Side-chain replacements in a minibinder against an Activator of Hsp90 ATPase-like protein

The target is an Activator of Hsp90 ATPase-like protein from Actinomycetes, possibly a single domain of it. Its site spans helices, strands and loops, and offers a hydrophobic, largely aromatic surface flanked by acidic side chains.

Target sequence: MAPRASGTIVQIGGSRTLVYERRFAVDAQVLWAWTTESQKLGRWIGTWSGDPASGSVSFLMTAEGATDPEPVAVLVCEPPTRLTVEFAQPGGGVWHLELAIGATTEAGSILTFTHVLQPADDAGDIGPGWDYYLDRLYAATAGVEPEPWEAYYPALASAYREASLD

Starting 79-residue minibinder: SRLKRLARAYVAGGPMKSYRIKRRAKQDLSDEEYERFIAFLLVAAREQKPELLDEYIDHKLSPLTEEQKERVLAAFRAA

A model of the two together, with the target as the first chain:
């Protein structure tokens, strides 16, 4: 599947927010497992350990070659439909991420994924990254090979920078 | 070439690594240094011509002083 800029940017509560809507052939419960079970998640982005009910898990971004786990806040975990997490960023700020999973009438599922942008964020630096990771999720569920990161960035950045303009 | 290998490893690592490196560099570098760093980062990430890699990187970093190159290295380490 050729990389494309699939996200949109909307204003929600005074913040620019990246929004992705992606369809999957697997049902909602299966897709939830691919987004929350460490072994499945590790096939497209990274692994985790710990107890989400504590409000934080230890996450290792194996897709990017990370060797040191980092804490990730778990703000909402409502199986099988809603997960909200935050990654702290060096130098301050967070990546606030939400996913929501719904069933379709064709025994498939729809993922809605959002990333709340901070005022100083360049949407061209973030948007292609989620096209890349969501394509990797799709590839994992479908048993196909994803495209490499170099096919997404910087090629897709201008679409997100243009979409970010008022 | 050590700088080149570090840059390629950090950028090729993926979206979050790329974001963190760029964010740190923007905080630590002047606008001119940042633009050269971003150009270098993109060449290092997308270079598919290994015989020309040193030329591309040296061309993009040649205007930087040794102190500026060390600040670029520090930005990679902080990511």
């Amino acid at each position: 599947m050729a990389p494309r800029a699939s996200g949109t940017i909307v204003q929600i509560g005074g913040s620019r927010t990246l929004v992705y809507e992606r369809r999957f052939a697997v049902d909602a419960q299966v897709l939830w497992a691919w987004t929350t079970e460490s072994q499945k998640l590790g096939r497209w982005i990274g692994t985790w350990s710990g107890d989400p009910a504590s409000g934080s898990v230890s996450f290792l971004m194996t897709a990017e070659g990370a060797t040191d786990p980092e804490p990730v806040a778990v703000l909402v975990c409502e199986p099988p439909t809603r997960l909200t997490v935050e990654f702290a960023q060096p130098g301050g700020g967070v990546w606030h991420l939400e996913l929501a999973i719904g069933a379709t009438t064709e025994a498939g599922s729809i993922l809605t994924f959002t990333h709340v942008l901070q005022p100083a964020d360049d949407a061209g630096d973030i948007g292609p990254g989620w096209d890349y990771y969501l394509d990797r999720l799709y590839a994992a569920t479908a048993g196909v090979e994803p495209e490499p990161w170099e096919a997404y960035y910087p090629a897709l950045a201008s679409a997100y920078r243009e979409a970010s303009l008022d | 070439s050590r700088l080149k290998r570090l840059a390629r490893a950090y950028v090729a690592g993926g979206p979050m690594k790329s974001y963190r490196i760029k964010r740190r560099a923007k905080q630590d570098l002047s606008d001119e240094e940042y633009e050269r760093f971003i150009a270098f980062l993109l060449v290092a990430a997308r270079e598919q011509k290994p015989e020309l890699l040193d030329e591309y990187i040296d061309h993009k970093l040649s205007p930087l002083t040794e102190e500026q190159k060390e600040r670029v290295l520090a930005a990679f380490r902080a990511a």

All structures and binding changes described here are computed by a model, not measured.

The starting binder docks mainly through helix 2. Its Pro15, Met16 and Tyr19 rest on hydrophobic target residues, while its Lys17, Arg20 and Lys22 meet the target's Glu64, Glu70 and Asp125, respectively. Each mutant is made from the running best and compared with it.

Changing arginine 46 to glutamate, in binder helix 3, leaves predicted binding about the same. The arginine has no stable contact, whereas the glutamate lies against target Pro154. The added contact brings no evident benefit, and the starting design is retained.

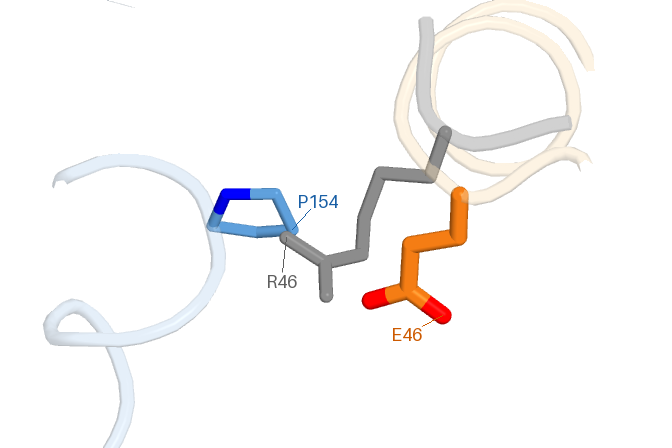
Arginine 46 to glutamate near target Pro154, with the old binder laid onto the new pose, the old side chain gray, the new one orange and the target blue. Here and below, any dashes link polar atoms that lie close in one sampled model; the description keeps to bonds found in a majority of the models.

Replacing glycine 14 and methionine 16 with lysines, together with arginine 46 to alanine, is predicted to weaken binding greatly. The model finds no reliable placement for this mutant. Gly14, in the loop before helix 2, only grazes the target, but Met16 nestles against target Met61, Phe87 and Trp95. Burying a charge there is a plausible cause, although it is not tested separately.

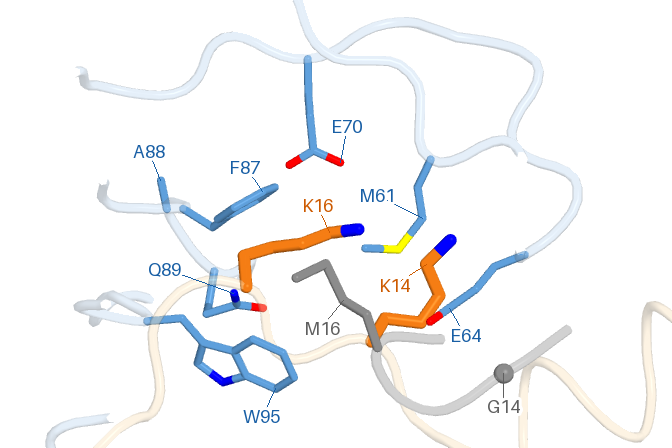
Methionine 16 and glycine 14 to lysine, laid onto the earlier pose near target Met61, Glu64, Phe87 and Trp95.

Proline 15 to serine, early in helix 2, is expected to hurt. The proline ring fits against target Gly129, Tyr132, Tyr133 and Trp149. Serine gains a backbone hydrogen bond to target Glu64 but loses both tyrosines, suggesting that the lost packing matters more.

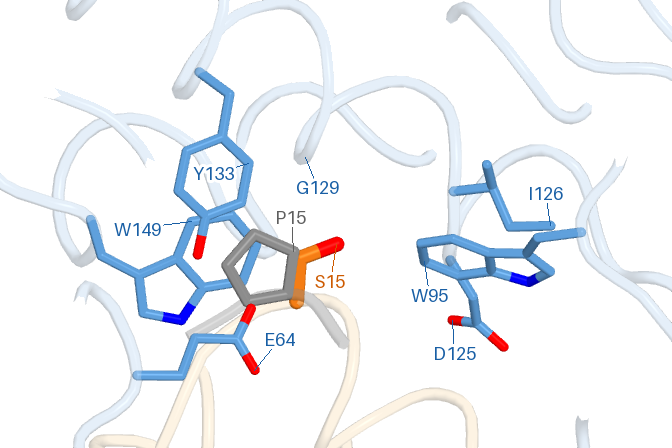
Proline 15 to serine among target Glu64, Gly129, Tyr133 and Trp149.

With tyrosine 19 changed to threonine, the design is far less likely to bind, by the model. This helix 2 tyrosine lies against target Gln89, Trp95 and Ile126 and hydrogen-bonds to Asp121. Threonine is probably too short to reach these partners, and the mutant has no convincing bound arrangement.

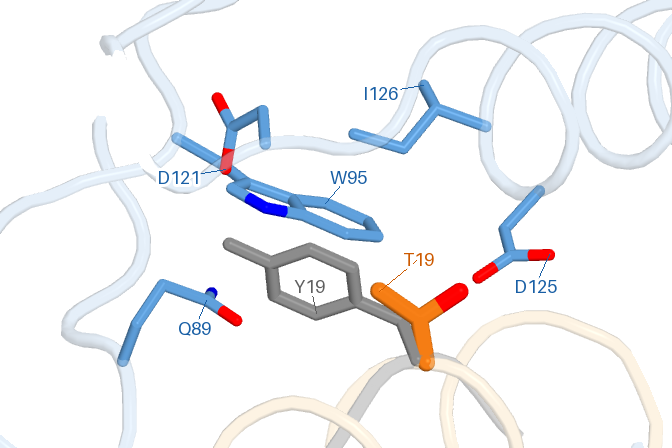
Tyrosine 19 to threonine near target Gln89, Trp95, Asp121 and Ile126.

At the neighboring position, arginine 20 to alanine is expected to hurt badly. Arginine forms a salt bridge with target Glu70, hydrogen-bonds to Gln89 and the Ala88 backbone, and leans on Pro90. A methyl group cannot supply this polar network, which may explain why the docking becomes uncertain.

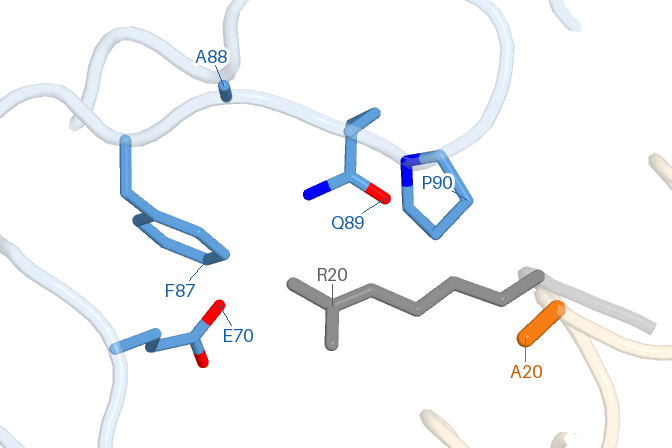
Arginine 20 to alanine near target Glu70, Ala88, Gln89 and Pro90.

Lysine 60 to glutamate, in helix 4, is predicted to strengthen binding. Neither side chain holds a persistent target contact in this comparison, so the contacts do not explain the gain. The mutant becomes the running best.

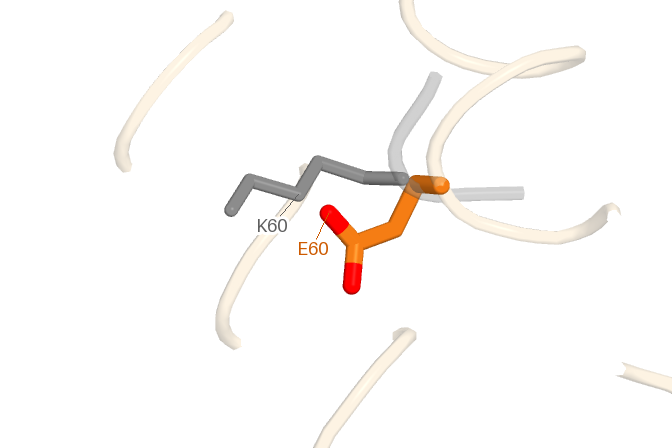
Lysine 60 to glutamate, with the old binder laid onto the new pose and no target residue close enough to draw.

Combining glycine 14 to alanine, lysine 17 to glutamine and tyrosine 19 to phenylalanine makes binding much less likely, by the model, and no dependable complex emerges. Beforehand, Lys17 packs against and hydrogen-bonds to target Glu64. Glutamine removes the positive charge beside that acid, while phenylalanine lacks the hydroxyl that can bond to target Asp121. Either loss, or a less flexible loop, could contribute.

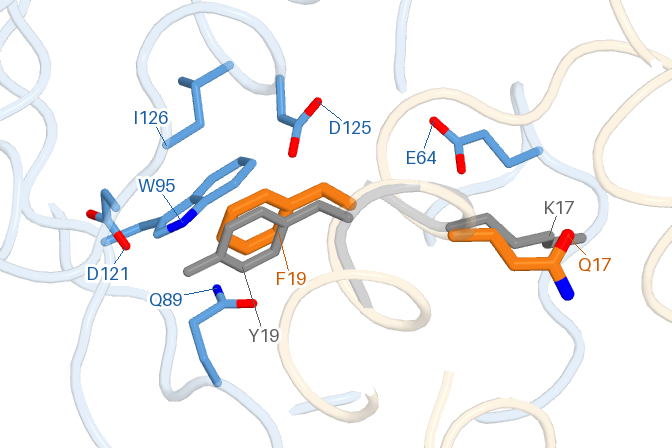
Tyrosine 19 to phenylalanine and lysine 17 to glutamine near target Glu64, Trp95 and Asp121.

Arginine 20 to phenylalanine, arginine 24 to methionine and glutamine 27 to asparagine, all in helix 2, are together predicted to weaken binding sharply. Arg24 rests on target Pro90, and Gln27 skims Pro90 and Gly91. The mutant cannot be placed with confidence. Losing the Arg20 network is a likely reason, given the alanine result, but the other replacements may share the blame.

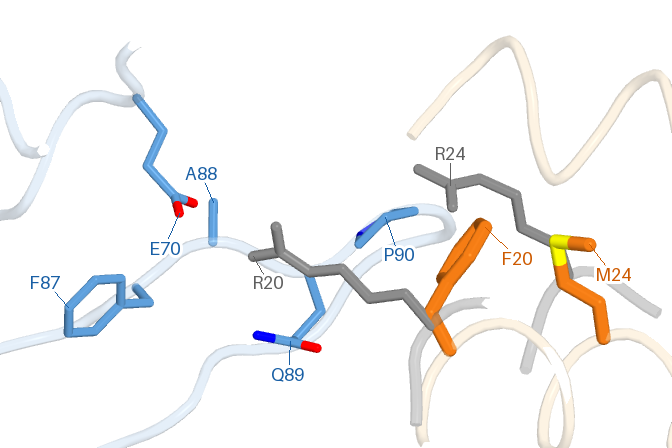
Arginine 20 to phenylalanine and arginine 24 to methionine near target Glu70, Gln89 and Pro90.

Tyrosine 10 to phenylalanine, in helix 1, is expected to help. The tyrosine only brushes target Tyr153, whereas phenylalanine settles against it, perhaps because the ring fits more closely without its hydroxyl. Phe10 joins Glu60 in the running best.

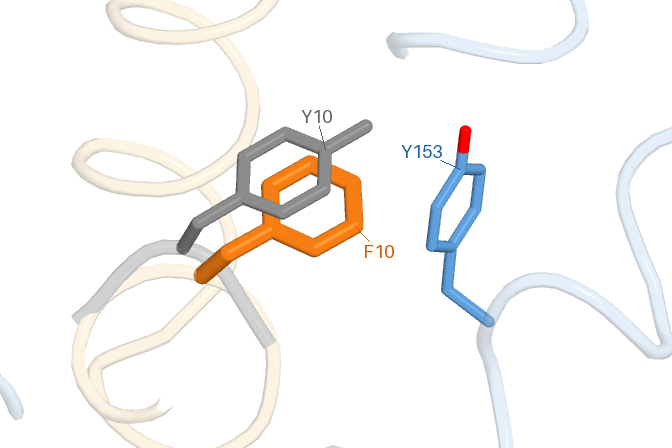
Tyrosine 10 to phenylalanine beside target Tyr153.

A mutant carrying glycine 14 to proline, methionine 16 to phenylalanine and arginine 23 to phenylalanine is far less likely to bind, by the model. Pro14 touches target Glu64, and Phe16 adds target Gly129, Trp130 and Tyr133 to the methionine's partners. Phe23 trades a hydrogen bond to the target's Pro90 backbone for packing against Gln89 and Ala120. Meanwhile, Phe10 leaves target Tyr153, Tyr19 leaves target Gln89, and Lys17 loses its bond to the target's Glu64 backbone. The new rings may disturb the surrounding fit.

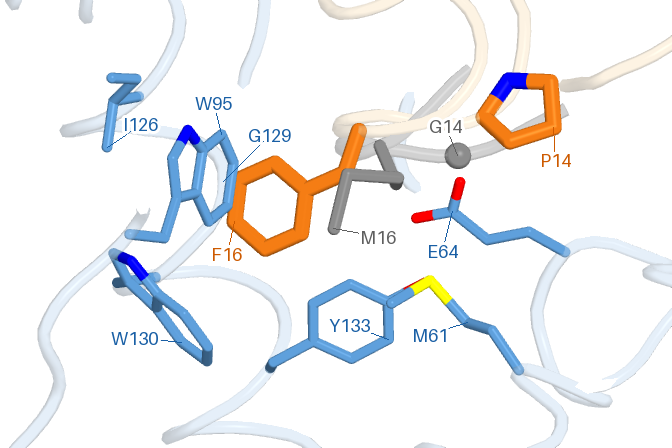
Methionine 16 to phenylalanine and glycine 14 to proline near target Met61, Glu64, Trp95 and Trp130.

Glycine 13 to phenylalanine is expected to hurt severely. Both residues make only glancing contact with target Glu64, yet Phe10 again loses target Tyr153, and Lys17 its bond to the target's Glu64 backbone. This loop may need the small size or backbone freedom of glycine to position the adjoining helices.

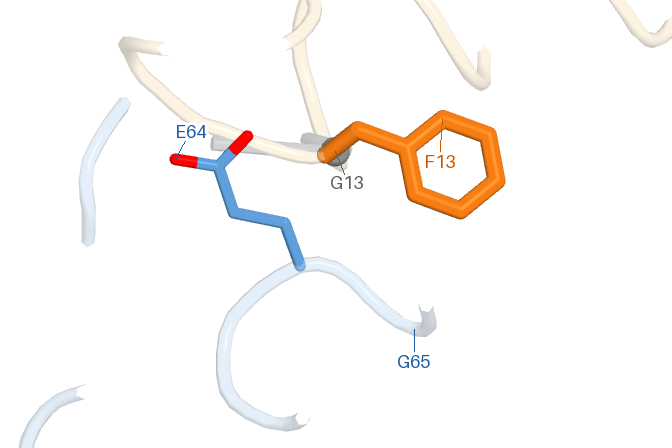
Glycine 13 to phenylalanine near target Glu64 and Gly65.

Valine 11 to alanine, serine 18 to proline and lysine 26 to tyrosine are jointly predicted to weaken binding greatly, leaving no trustworthy complex. In helix 1, Val11 grazes target Trp149 and Glu150. In helix 2, Ser18 rests on target Trp149, and Lys26 forms salt bridges with target Asp122 and Asp125. Proline could distort the docking helix, and tyrosine cannot replace the charge, but their effects are not separated.

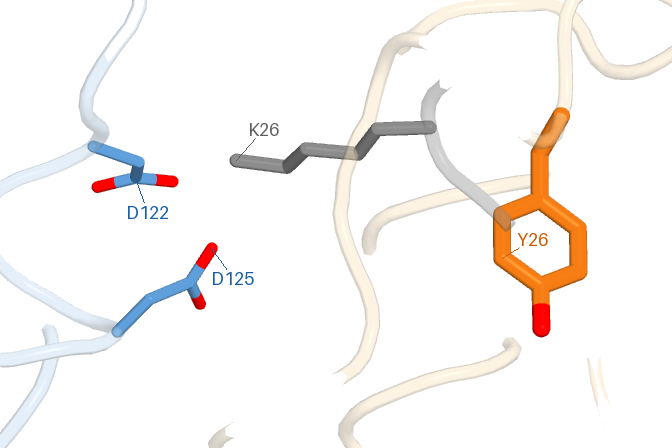
Lysine 26 to tyrosine, laid onto the earlier pose near target Asp122 and Asp125.

For proline 15 to tyrosine, the prediction is much weaker binding. Tyrosine gives up target Tyr132 but reaches Trp95, Ile126 and Trp130, with hydrogen bonds to Trp130 and the Ile126 backbone. These richer contacts do not explain the decline. Since serine also loses target Tyr132, proline's particular fit, or its rigidity at the helix start, may be what counts.

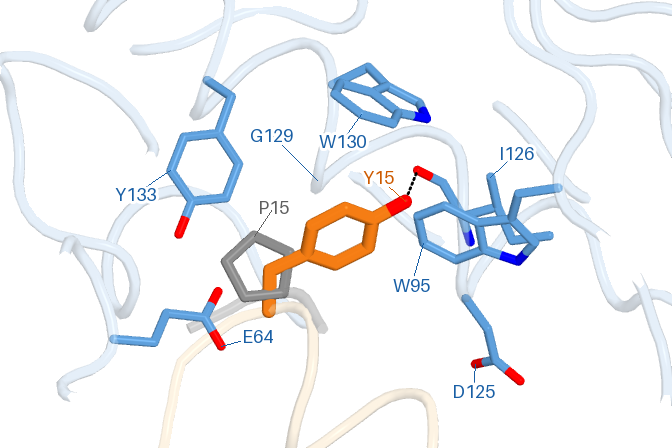
Proline 15 to tyrosine among target Trp95, Ile126, Trp130 and Tyr133.

Lysine 17 to methionine is expected to hurt. The binder's main chain still hydrogen-bonds to target Glu64, but the lysine's bond to that residue's backbone disappears. Methionine is similar in length but lacks the charged amino group, whose loss probably accounts for the decline.

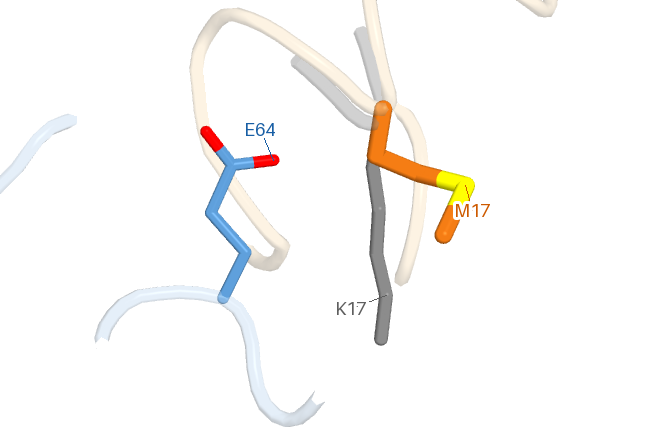
Lysine 17 to methionine beside target Glu64.

With arginine 23 to lysine, tyrosine 34 to phenylalanine and lysine 49 to histidine, the design is far more likely to bind, by the model. In helix 2, Lys23 keeps the arginine's bond to the target's Pro90 backbone, adds one to the Gly92 backbone and lies against Gln89. In helix 3, Phe34 gives up a faint contact with target Asp125. His49, in a loop, rests on target Glu150, where lysine had no lasting partner. No single replacement can be credited, and all three enter the running best.

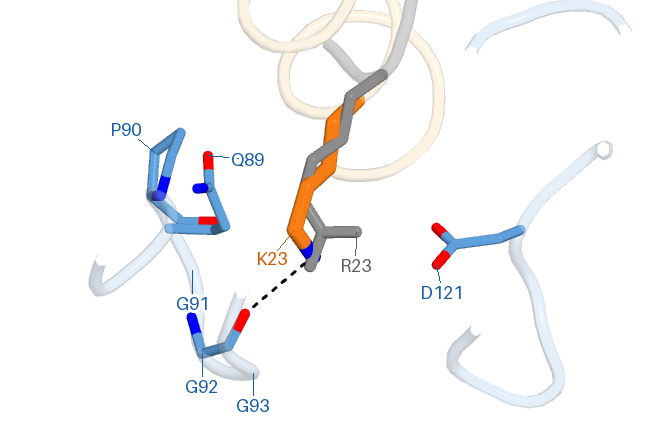
Arginine 23 to lysine near target Gln89, Pro90, Gly92 and Asp121.

Lysine 22 to tyrosine, in helix 2, makes little difference to predicted binding. The salt bridge with target Asp125 dwindles to a light touch, while Lys23 exchanges its bonds to the target backbone for a salt bridge with target Asp121, which may compensate. Lys22 is retained.

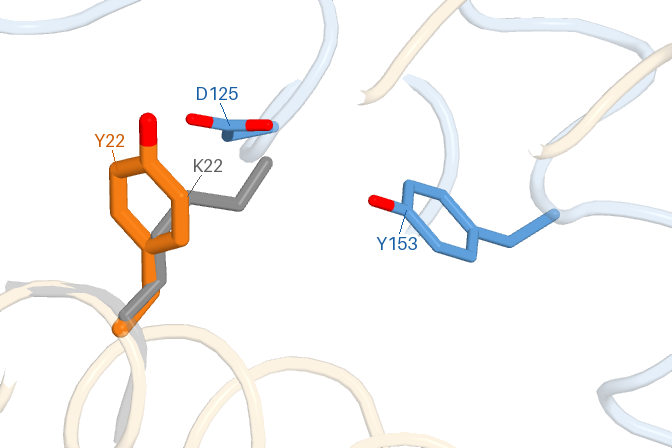
Lysine 22 to tyrosine near target Asp125 and Tyr153.

The best design overall carries Phe10, Lys23, Phe34, His49 and Glu60, and is predicted to bind far better than the start. Its confidently modelled interface also involves helix 4, where Tyr56, His59 and Glu60 meet target Tyr153 and Asp58 pairs with target Arg161, although Glu60 lies near the like charge of target Asp125.

Final sequence: SRLKRLARAFVAGGPMKSYRIKKRAKQDLSDEEFERFIAFLLVAAREQHPELLDEYIDHELSPLTEEQKERVLAAFRAA

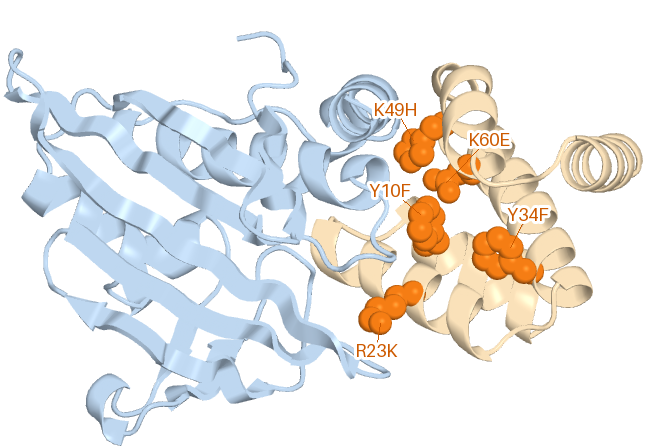
The final complex, with the target pale blue, the binder pale orange and the side chains that differ from the start as orange spheres.

For this target, the predictions favor a binder helix with proline at 15 and methionine at 16 on the aromatic surface, and tyrosine at 19 reaching target Asp121. Around that core they favor lysine at 17 beside target Glu64 and arginine at 20 against target Glu70, whereas the charge at 22 appears dispensable. Phenylalanine at 10 and glutamate at 60 are each expected to help, as are Lys23, Phe34 and His49 as a set. The predictions argue against bulk at 13, shortening 19 or 20, and exchanging Pro15 merely to gain contacts. Less directly, they also warn against a charge at 16 or a proline in the middle of the docking helix.